# Reading a minibinder interface, one side chain at a time

Let's begin with a tyrosine. It sits on a helix of our target, a DUF4174 domain-containing protein from Planctomycetota, and offers a partner both an aromatic ring to lean against and a hydroxyl for hydrogen bonding. Facing it is a helical minibinder of 67 residues.

Here is the target, possibly one domain of the full protein: MLTSLTLLLLMDPSVGVQSQQVAANLPTHFTSYTLAYREAQRSKKPLLVVLNPGEESSEVPVHLEDVRKTQQRRKLLERFVVVEIDTSTSHGQTVHKLFENKPLPHVAVIEREQQWQVFRTSRKLQGEDWNKILQTFQNGDRTASLNLDVQLQCPT

And here is the starting binder: GLRERHRELRERMRRPRSPEVRALYSRFERLYRRAMAEDPSGKNPSYEVVAAAVELADALRAEEAAQ

Here is the predicted structure of the unmutated complex.
Amino acid sequence: MLTSLTLLLLMDPSVGVQSQQVAANLPTHFTSYTLAYREAQRSKKPLLVVLNPGEESSEVPVHLEDVRKTQQRRKLLERFVVVEIDTSTSHGQTVHKLFENKPLPHVAVIEREQQWQVFRTSRKLQGEDWNKILQTFQNGDRTASLNLDVQLQCPT
Amino acid sequence: GLRERHRELRERMRRPRSPEVRALYSRFERLYRRAMAEDPSGKNPSYEVVAAAVELADALRAEEAAQ
Repeated sequence: MLTSLTLLLLMDPSVGVQSQQVAANLPTHFTSYTLAYREAQRSKKPLLVVLNPGEESSEVPVHLEDVRKTQQRRKLLERFVVVEIDTSTSHGQTVHKLFENKPLPHVAVIEREQQWQVFRTSRKLQGEDWNKILQTFQNGDRTASLNLDVQLQCPT
Repeated sequence: GLRERHRELRERMRRPRSPEVRALYSRFERLYRRAMAEDPSGKNPSYEVVAAAVELADALRAEEAAQ
């Protein structure tokens, strides 16, 4: 009953969302929030959550392959468990609701103890923004905060 | 918010459910109560309770689809 999602991690087509071992795939890249959460909790890594619109939407998704284009960002991404959620799926709709149905695409970072969301945004992100996000949160510290160009979700 | 998600999941538990789904609900309920005690507004939930809610919702959906 509890093993239904393992198949996605073992079958890696060359597509960036599910592709393996080439440019688009990292060992910690998930499409199931439940599996990503378990891995982030086990490994004590921050969780990078990317909520994307479905293929039929006019909204432009975050393309993780573009985030991975520089060696610096690829190295930084190794410090995270990454989950990409297709919000057009039933699972994705559930996750989106729990992230308050923020405008898509939506990006969030959960600290390494999986208790606090330390960052979230629906703004369009450029490569420089990604550098700042990944650098700021790579250690998964609960007290990390981001620079001026990206808005923090106020937790109080 | 989290309170609304709790209400939705609680409503779906009114039908008979498998032992596995009931166990997931019991864990979610405990984590929910703890989260609400820590922050009664429900605006900044522990992401432990968020993960429990996702797992329960997926299990409910799978069970309902089998009917």

Every structure here comes from a model, and every effect on binding is predicted from those modelled interfaces, not measured.

Our tyrosine is the target's Tyr33. The binder lays its third helix across this region, with its first helix beside the target's Lys97 and Leu98. All mutations are in the binder, and we compare each mutant with the parent, meaning the best design so far.

## 1. Position 54

We put tyrosine in place of Val54, and predicted affinity decreases sharply. In the parent, this third-helix valine nestles against the target's Tyr33 and Val95. The mutant cannot be docked reliably, perhaps because a large ring does not fit where a compact side chain did.

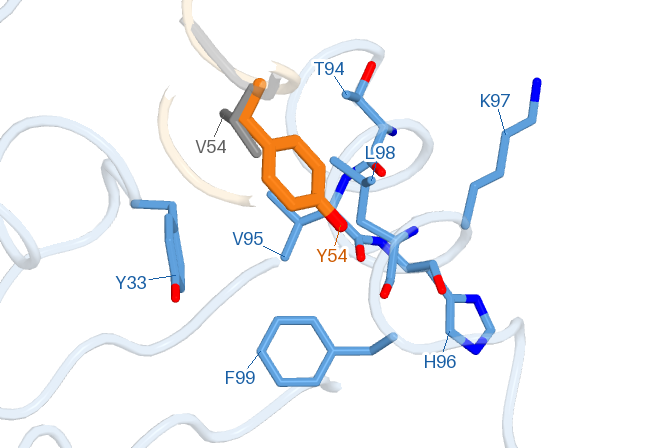
Tyrosine (orange) in place of Val54 (gray), overlaid on the parent's pose, with target residues in blue, including Tyr33 and Val95. Only one of the repeated predictions is pictured each time, with dashes for its possible hydrogen bonds; some don't hold up in repeat predictions, and the text doesn't count them.

## 2. Position 20

With proline in place of Glu20, predicted affinity is essentially unchanged. Neither residue, on the second helix, keeps any contact with the target, and we stay with the parent.

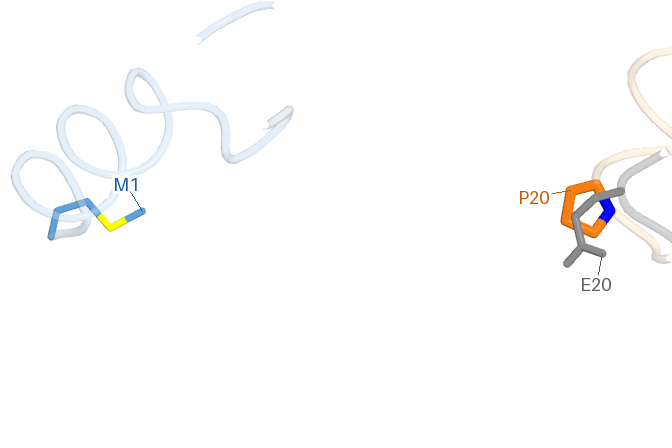
Proline in place of Glu20, with the target's Met1.

## 3. Positions 48 and 54

Leucine in place of Glu48, together with alanine in place of Val54, is strongly disfavored by the calculation. The parent's Glu48, on the third helix, hydrogen-bonds to the target's Gln115 and, backbone to backbone, to Gln114. Leucine has no polar tip, and alanine offers less surface to the target's Tyr33 and Val95. No trustworthy complex emerges, and this mutant alone cannot separate the two effects.

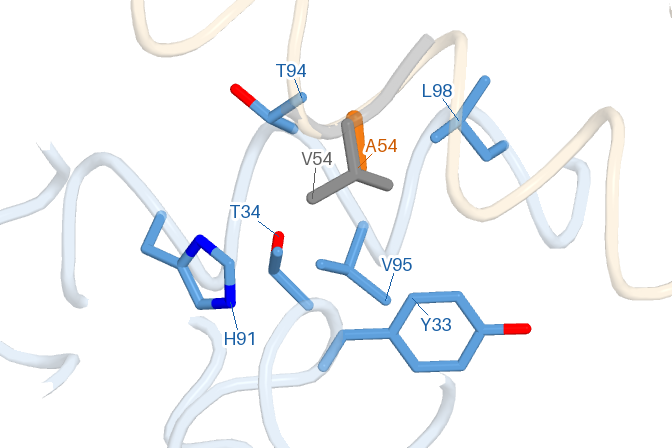
Alanine in place of Val54, near the target's Tyr33 and Val95.

## 4. Position 50

Alanine in place of Val50 brings a large decrease in predicted affinity. The valine reaches from the third helix to the target's Leu98, and without it the model finds no dependable placement. Its methyl groups probably supply hydrophobic contact that alanine is too short to make.

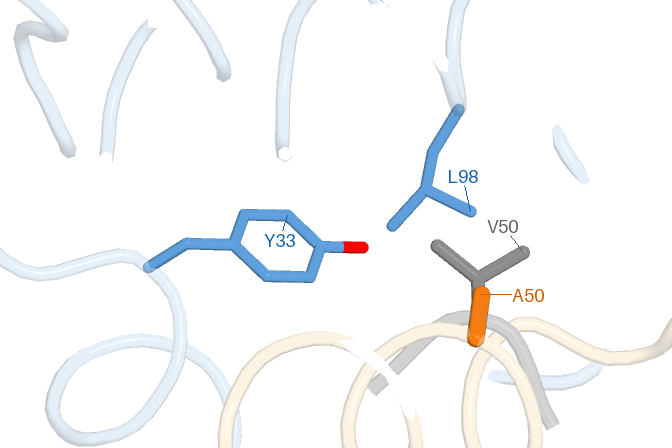
Alanine in place of Val50, beside the target's Tyr33 and Leu98.

## 5. Position 20

Now take aspartate in place of Glu20: the calculation has no real preference. The shorter acid, like the original, makes no lasting contact with the target, so we keep glutamate.

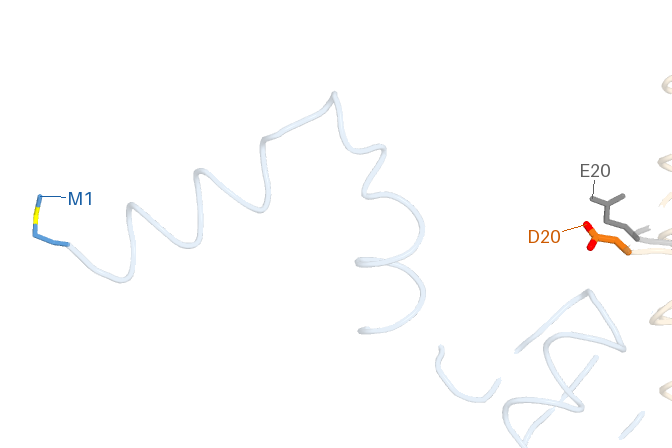
Aspartate in place of Glu20, with the target's Met1.

## 6. Position 44

Methionine in place of Asn44 leaves predicted affinity about where it was. In the parent, this loop residue has no consistent partner on the target. Methionine only grazes the target's Gln117, apparently too lightly to matter, and is not carried forward.

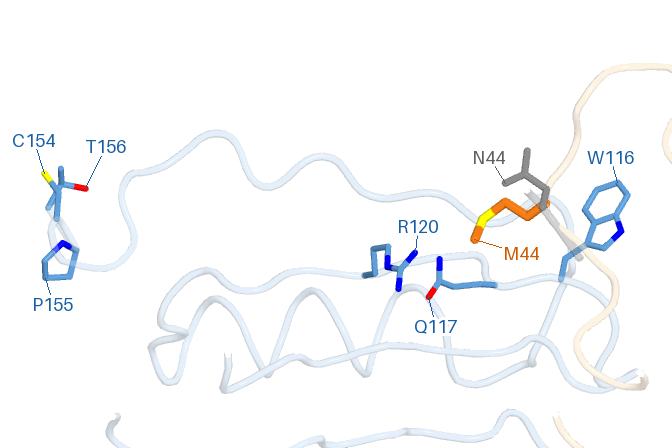
Methionine in place of Asn44, near the target's Trp116, Gln117 and Arg120.

## 7. Position 55

Predicted affinity decreases with serine in place of Glu55. From the third helix, the glutamate rests against the target's Thr34 and forms a salt bridge with its Arg38. Serine hydrogen-bonds to Thr34 but loses the salt bridge, which seems a poor trade.

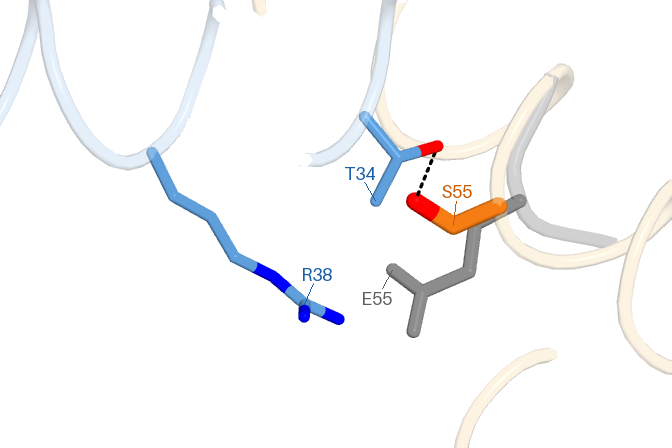
Serine in place of Glu55, facing the target's Thr34 and Arg38.

## 8. Position 55

The calculation heavily disfavors tyrosine in place of Glu55. There is no reliable complex to inspect. We can say that tyrosine is long enough but uncharged, and its ring may crowd the approach to the target's Thr34 and Arg38.

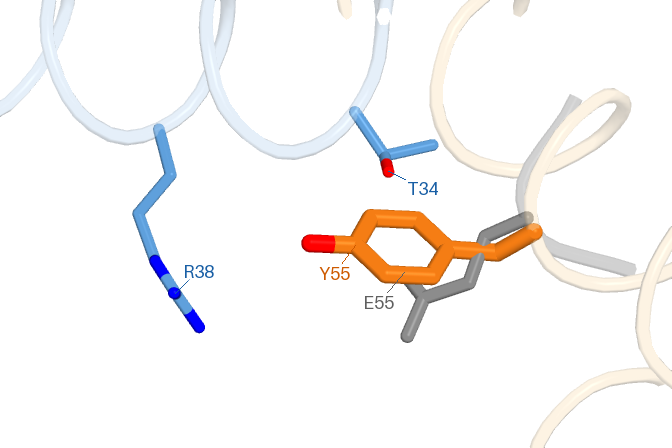
Tyrosine in place of Glu55, with the target's Thr34 and Arg38.

## 9. Position 54

With arginine in place of Val54, predicted affinity decreases steeply. The model can no longer settle on a binding mode. A long, charged side chain is presumably ill suited to the spot between the target's Tyr33 and Val95; like tyrosine, it is much bigger than valine.

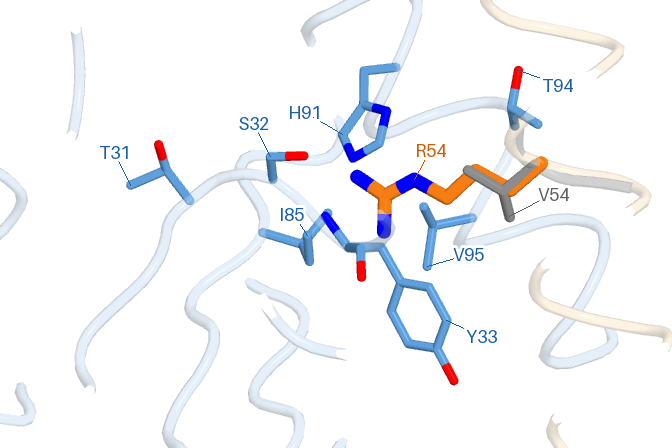
Arginine in place of Val54, overlaid on the parent's pose, near the target's Tyr33, His91 and Val95.

## 10. Position 55

What about aspartate in place of Glu55? It is strongly disfavored by the calculation, and the docking becomes uncertain. The charge is the same, but the chain is one carbon shorter and less suited to a helix. Taken with serine and tyrosine, this suggests that pairing with the target's Arg38 takes both charge and reach.

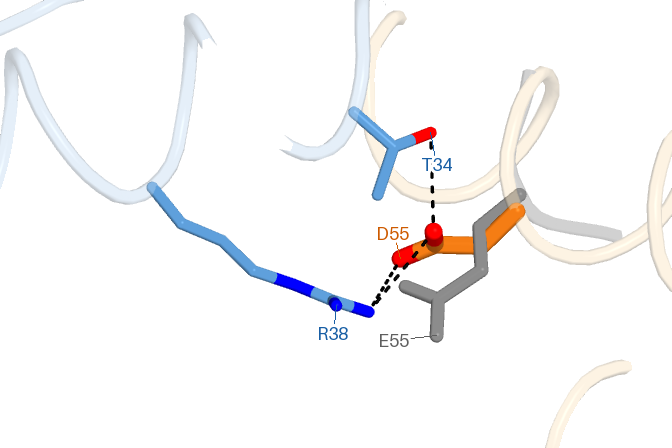
Aspartate in place of Glu55, opposite the target's Thr34 and Arg38.

## 11. Positions 5 and 50

This mutant has asparagine in place of Arg5 and threonine in place of Val50, and predicted affinity decreases greatly. On the first helix, arginine lay against the target's Lys97 and Leu98; asparagine keeps only Leu98. Threonine meets the target's Tyr33 and Leu98, bringing a hydroxyl to a largely hydrophobic patch.

Elsewhere, the binder's Glu8 gains a salt bridge to the target's Lys97. The binder's Tyr47 picks up the target's Tyr33 and Tyr37, but both it and the binder's Ser46 let go of the target's Gln115. We cannot assign the loss to either mutation alone.

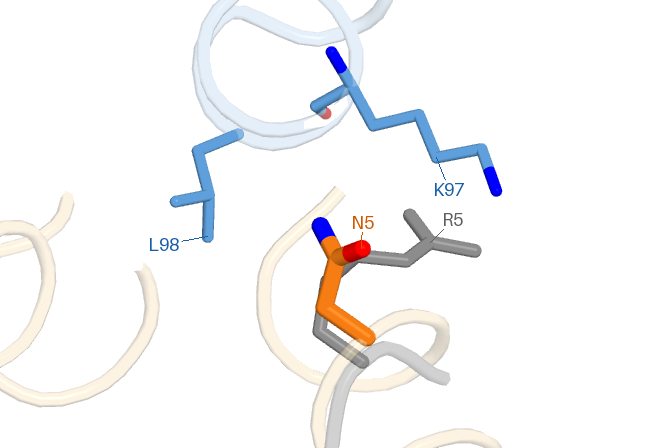
Asparagine in place of Arg5, by the target's Lys97 and Leu98.

## 12. Positions 46 and 47

This mutant has asparagine in place of Ser46 and histidine in place of Tyr47, and predicted affinity increases. In the loop, serine's hydrogen bond to the target's Gln115 gives way to asparagine lying against its Trp116.

On the third helix, histidine keeps tyrosine's contacts with the target's Phe99, Ile110 and Gln115, including the backbone hydrogen bond to Gln115. It gives up the target's Gln117 and hydrogen-bonds to our opening residue, Tyr33. A smaller ring with polar nitrogens may suit this partly hydrophobic recess, though the two mutations share the credit. This mutant becomes the parent.

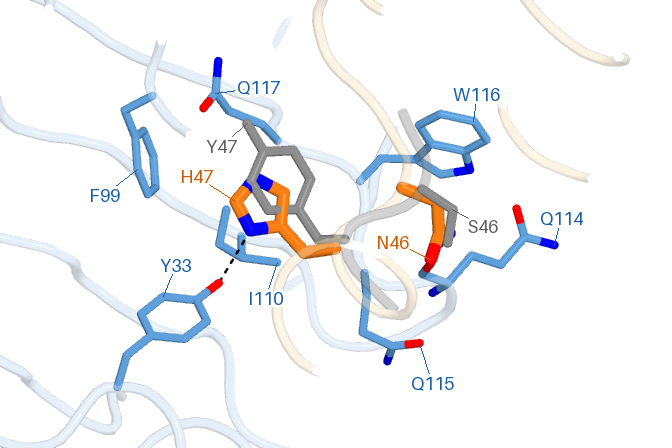
Histidine in place of Tyr47 and asparagine in place of Ser46, with the target's Tyr33, Phe99, Ile110, Gln115 and Trp116.

## 13. Position 57

A large decrease in predicted affinity follows leucine in place of Ala57. The third-helix alanine just brushes the target's Thr94, while leucine presses against it more fully. That added contact does not explain the loss; possibly the bulk keeps the helix from seating well.

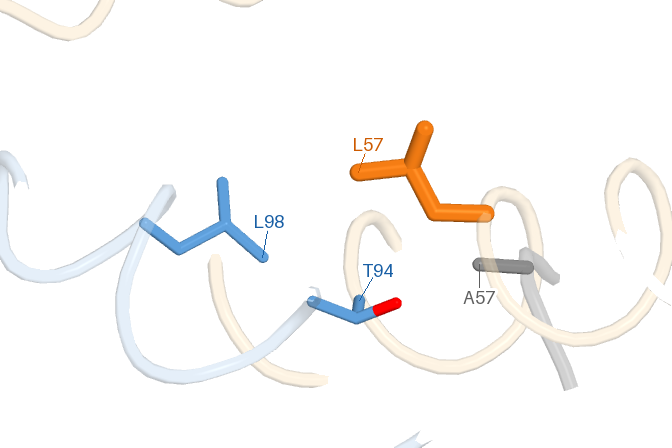
Leucine in place of Ala57, near the target's Thr94 and Leu98.

## 14. Positions 2 and 51

Alanine in place of Leu2, combined with aspartate in place of Ala51, is sharply disfavored by the calculation. In the parent, Leu2 on the first helix skims the target's Leu98, and Ala51 on the third sits against the target's Tyr37. The mutant gives no credible complex. Pushing a carboxylate against an aromatic ring could be costly, but neither mutation is tested alone.

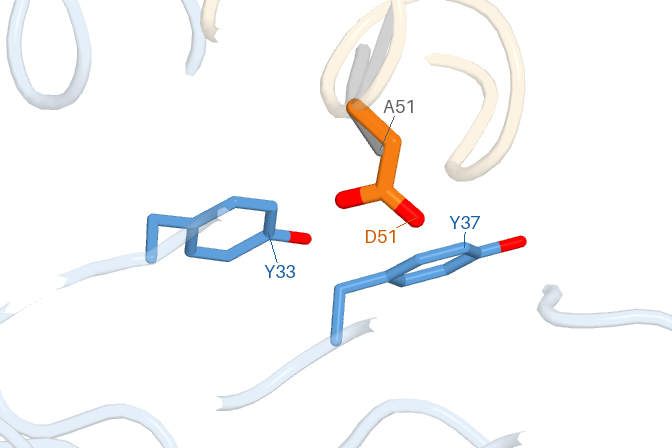
Aspartate in place of Ala51, overlaid on the parent's pose, beside the target's Tyr33 and Tyr37.

## 15. Positions 1 and 44

With serine in place of Gly1 and alanine in place of Asn44, predicted affinity decreases substantially. Glycine's light touch on the target's Lys97 disappears, as does a hydrogen bond that Asn44 makes, in this parent, to the target's Arg120. The binder's Asn46 also leaves the target's Trp116.

There are gains: the binder's Glu8 pairs with the target's Lys97, and its His47 with the target's Gln117. The loosened loop may outweigh them, but methionine at position 44 was tolerated in the earlier parent, so the cause stays open.

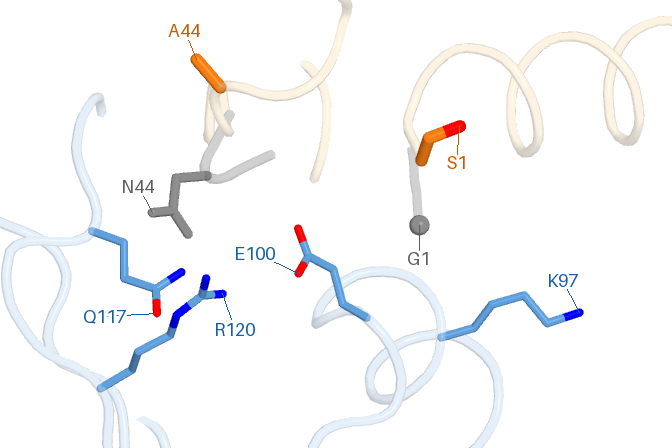
Alanine in place of Asn44 and serine in place of Gly1, with the target's Lys97, Gln117 and Arg120.

## 16. Position 58

Proline in place of Asp58 is strongly disfavored by the calculation. The aspartate hydrogen-bonds to the target's His91, and the mutant has no dependable docked structure. Proline cannot make that bond and, lacking a backbone NH, probably also disrupts the third helix.

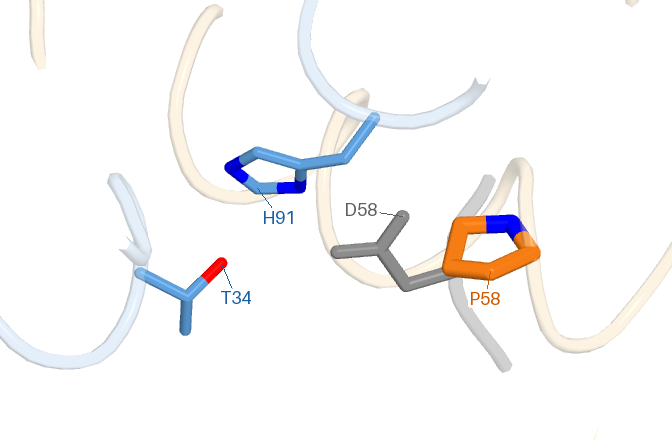
Proline in place of Asp58, near the target's Thr34 and His91.

## 17. Position 3

Lysine in place of Arg3 increases predicted affinity. Both residues are positive, and neither holds a contact with the target from this first-helix position, so the interface offers no explanation. We carry the lysine forward in the new parent.

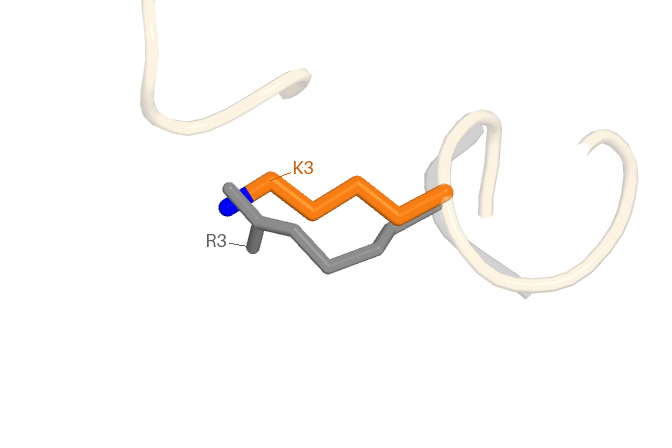
Lysine in place of Arg3, with no target residue close enough to draw.

## 18. Position 5

Valine in place of Arg5 is favored by the calculation. In the parent, arginine lies against the target's Lys97 and Leu98, putting positive charge close to positive charge. Valine keeps both contacts without the charge, and the binder's Glu8 forms a salt bridge with Lys97.

Relief of repulsion is a plausible reason. Yet the asparagine mutant also removed the charge and gained that bridge, and it fared badly, so valine's hydrophobic contact, or keeping Val50, may matter too. This mutant is now the parent.

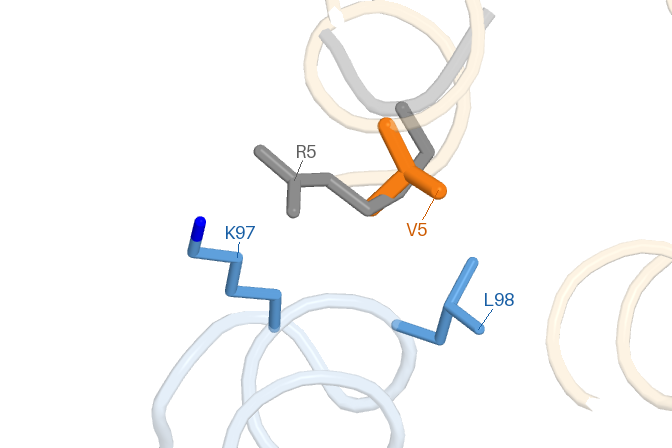
Valine in place of Arg5, against the target's Lys97 and Leu98.

## 19. Position 48

With leucine in place of Glu48, predicted affinity hardly moves, and we keep the parent. Either side chain only grazes the target's Tyr37 and Gln115. This hints that alanine at position 54 drove the loss in mutant 3, although Glu48 made hydrogen bonds in that parent that it lacks here.

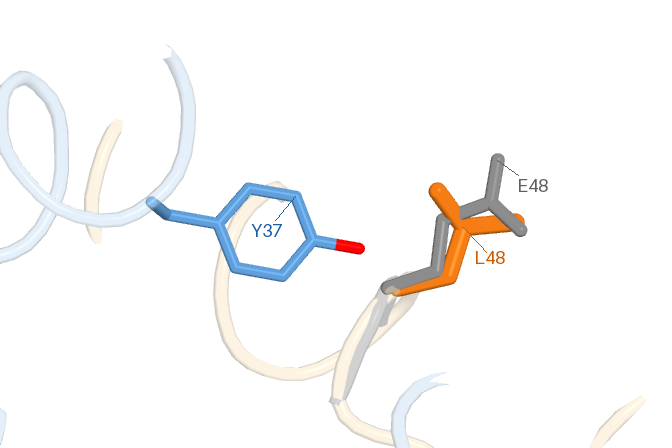
Leucine in place of Glu48, near the target's Tyr37.

## What this target wants

The best design is mutant 18, with lysine in place of Arg3, valine in place of Arg5, asparagine in place of Ser46 and histidine in place of Tyr47. Its predicted affinity is far higher than the starting binder's, and its interface is modelled with confidence.

Here is its sequence: GLKEVHRELRERMRRPRSPEVRALYSRFERLYRRAMAEDPSGKNPNHEVVAAAVELADALRAEEAAQ

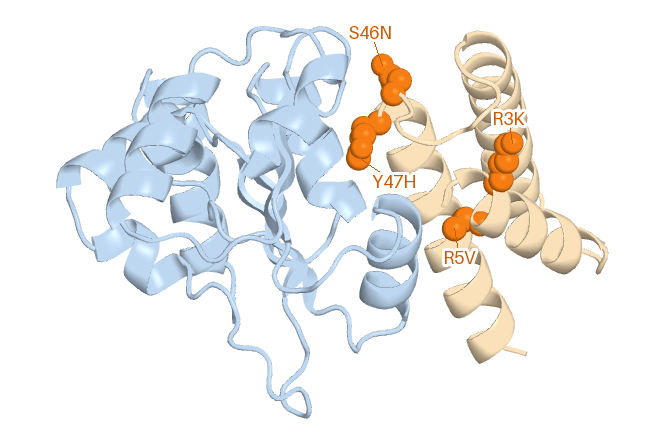
The whole final complex, with the target pale blue, the binder pale orange and side chains that differ from the start as orange spheres.

The predictions favor a compact hydrophobic center on the binder's third helix. Val50 and Val54 cover the target's Tyr33, Val95 and Leu98, while Ala51 meets its Tyr37 and Ala53 its Leu98. Position 57 does better with alanine than leucine.

Around that center, they favor polar residues that reach their partners: the binder's Glu55 to the target's Arg38, and Asp58 to His91. The binder's Arg61, never varied, hydrogen-bonds to the target's Thr94. At the start of the helix, Asn46 and His47 are favored as a pair, engaging the target's Gln114 to Trp116 loop, with histidine also reaching Tyr33, Phe99 and Ile110. Beside the target's Lys97, the preferred arrangement is a small hydrophobe at binder position 5, with Glu8 supplying the opposite charge.

Binder positions 20 and 48 look tolerant, the latter in the later design. The predictions advise against enlarging Val54 or Ala57, trimming Val50, shortening or neutralizing Glu55, putting proline at position 58, and leaving a positive charge next to the target's Lys97.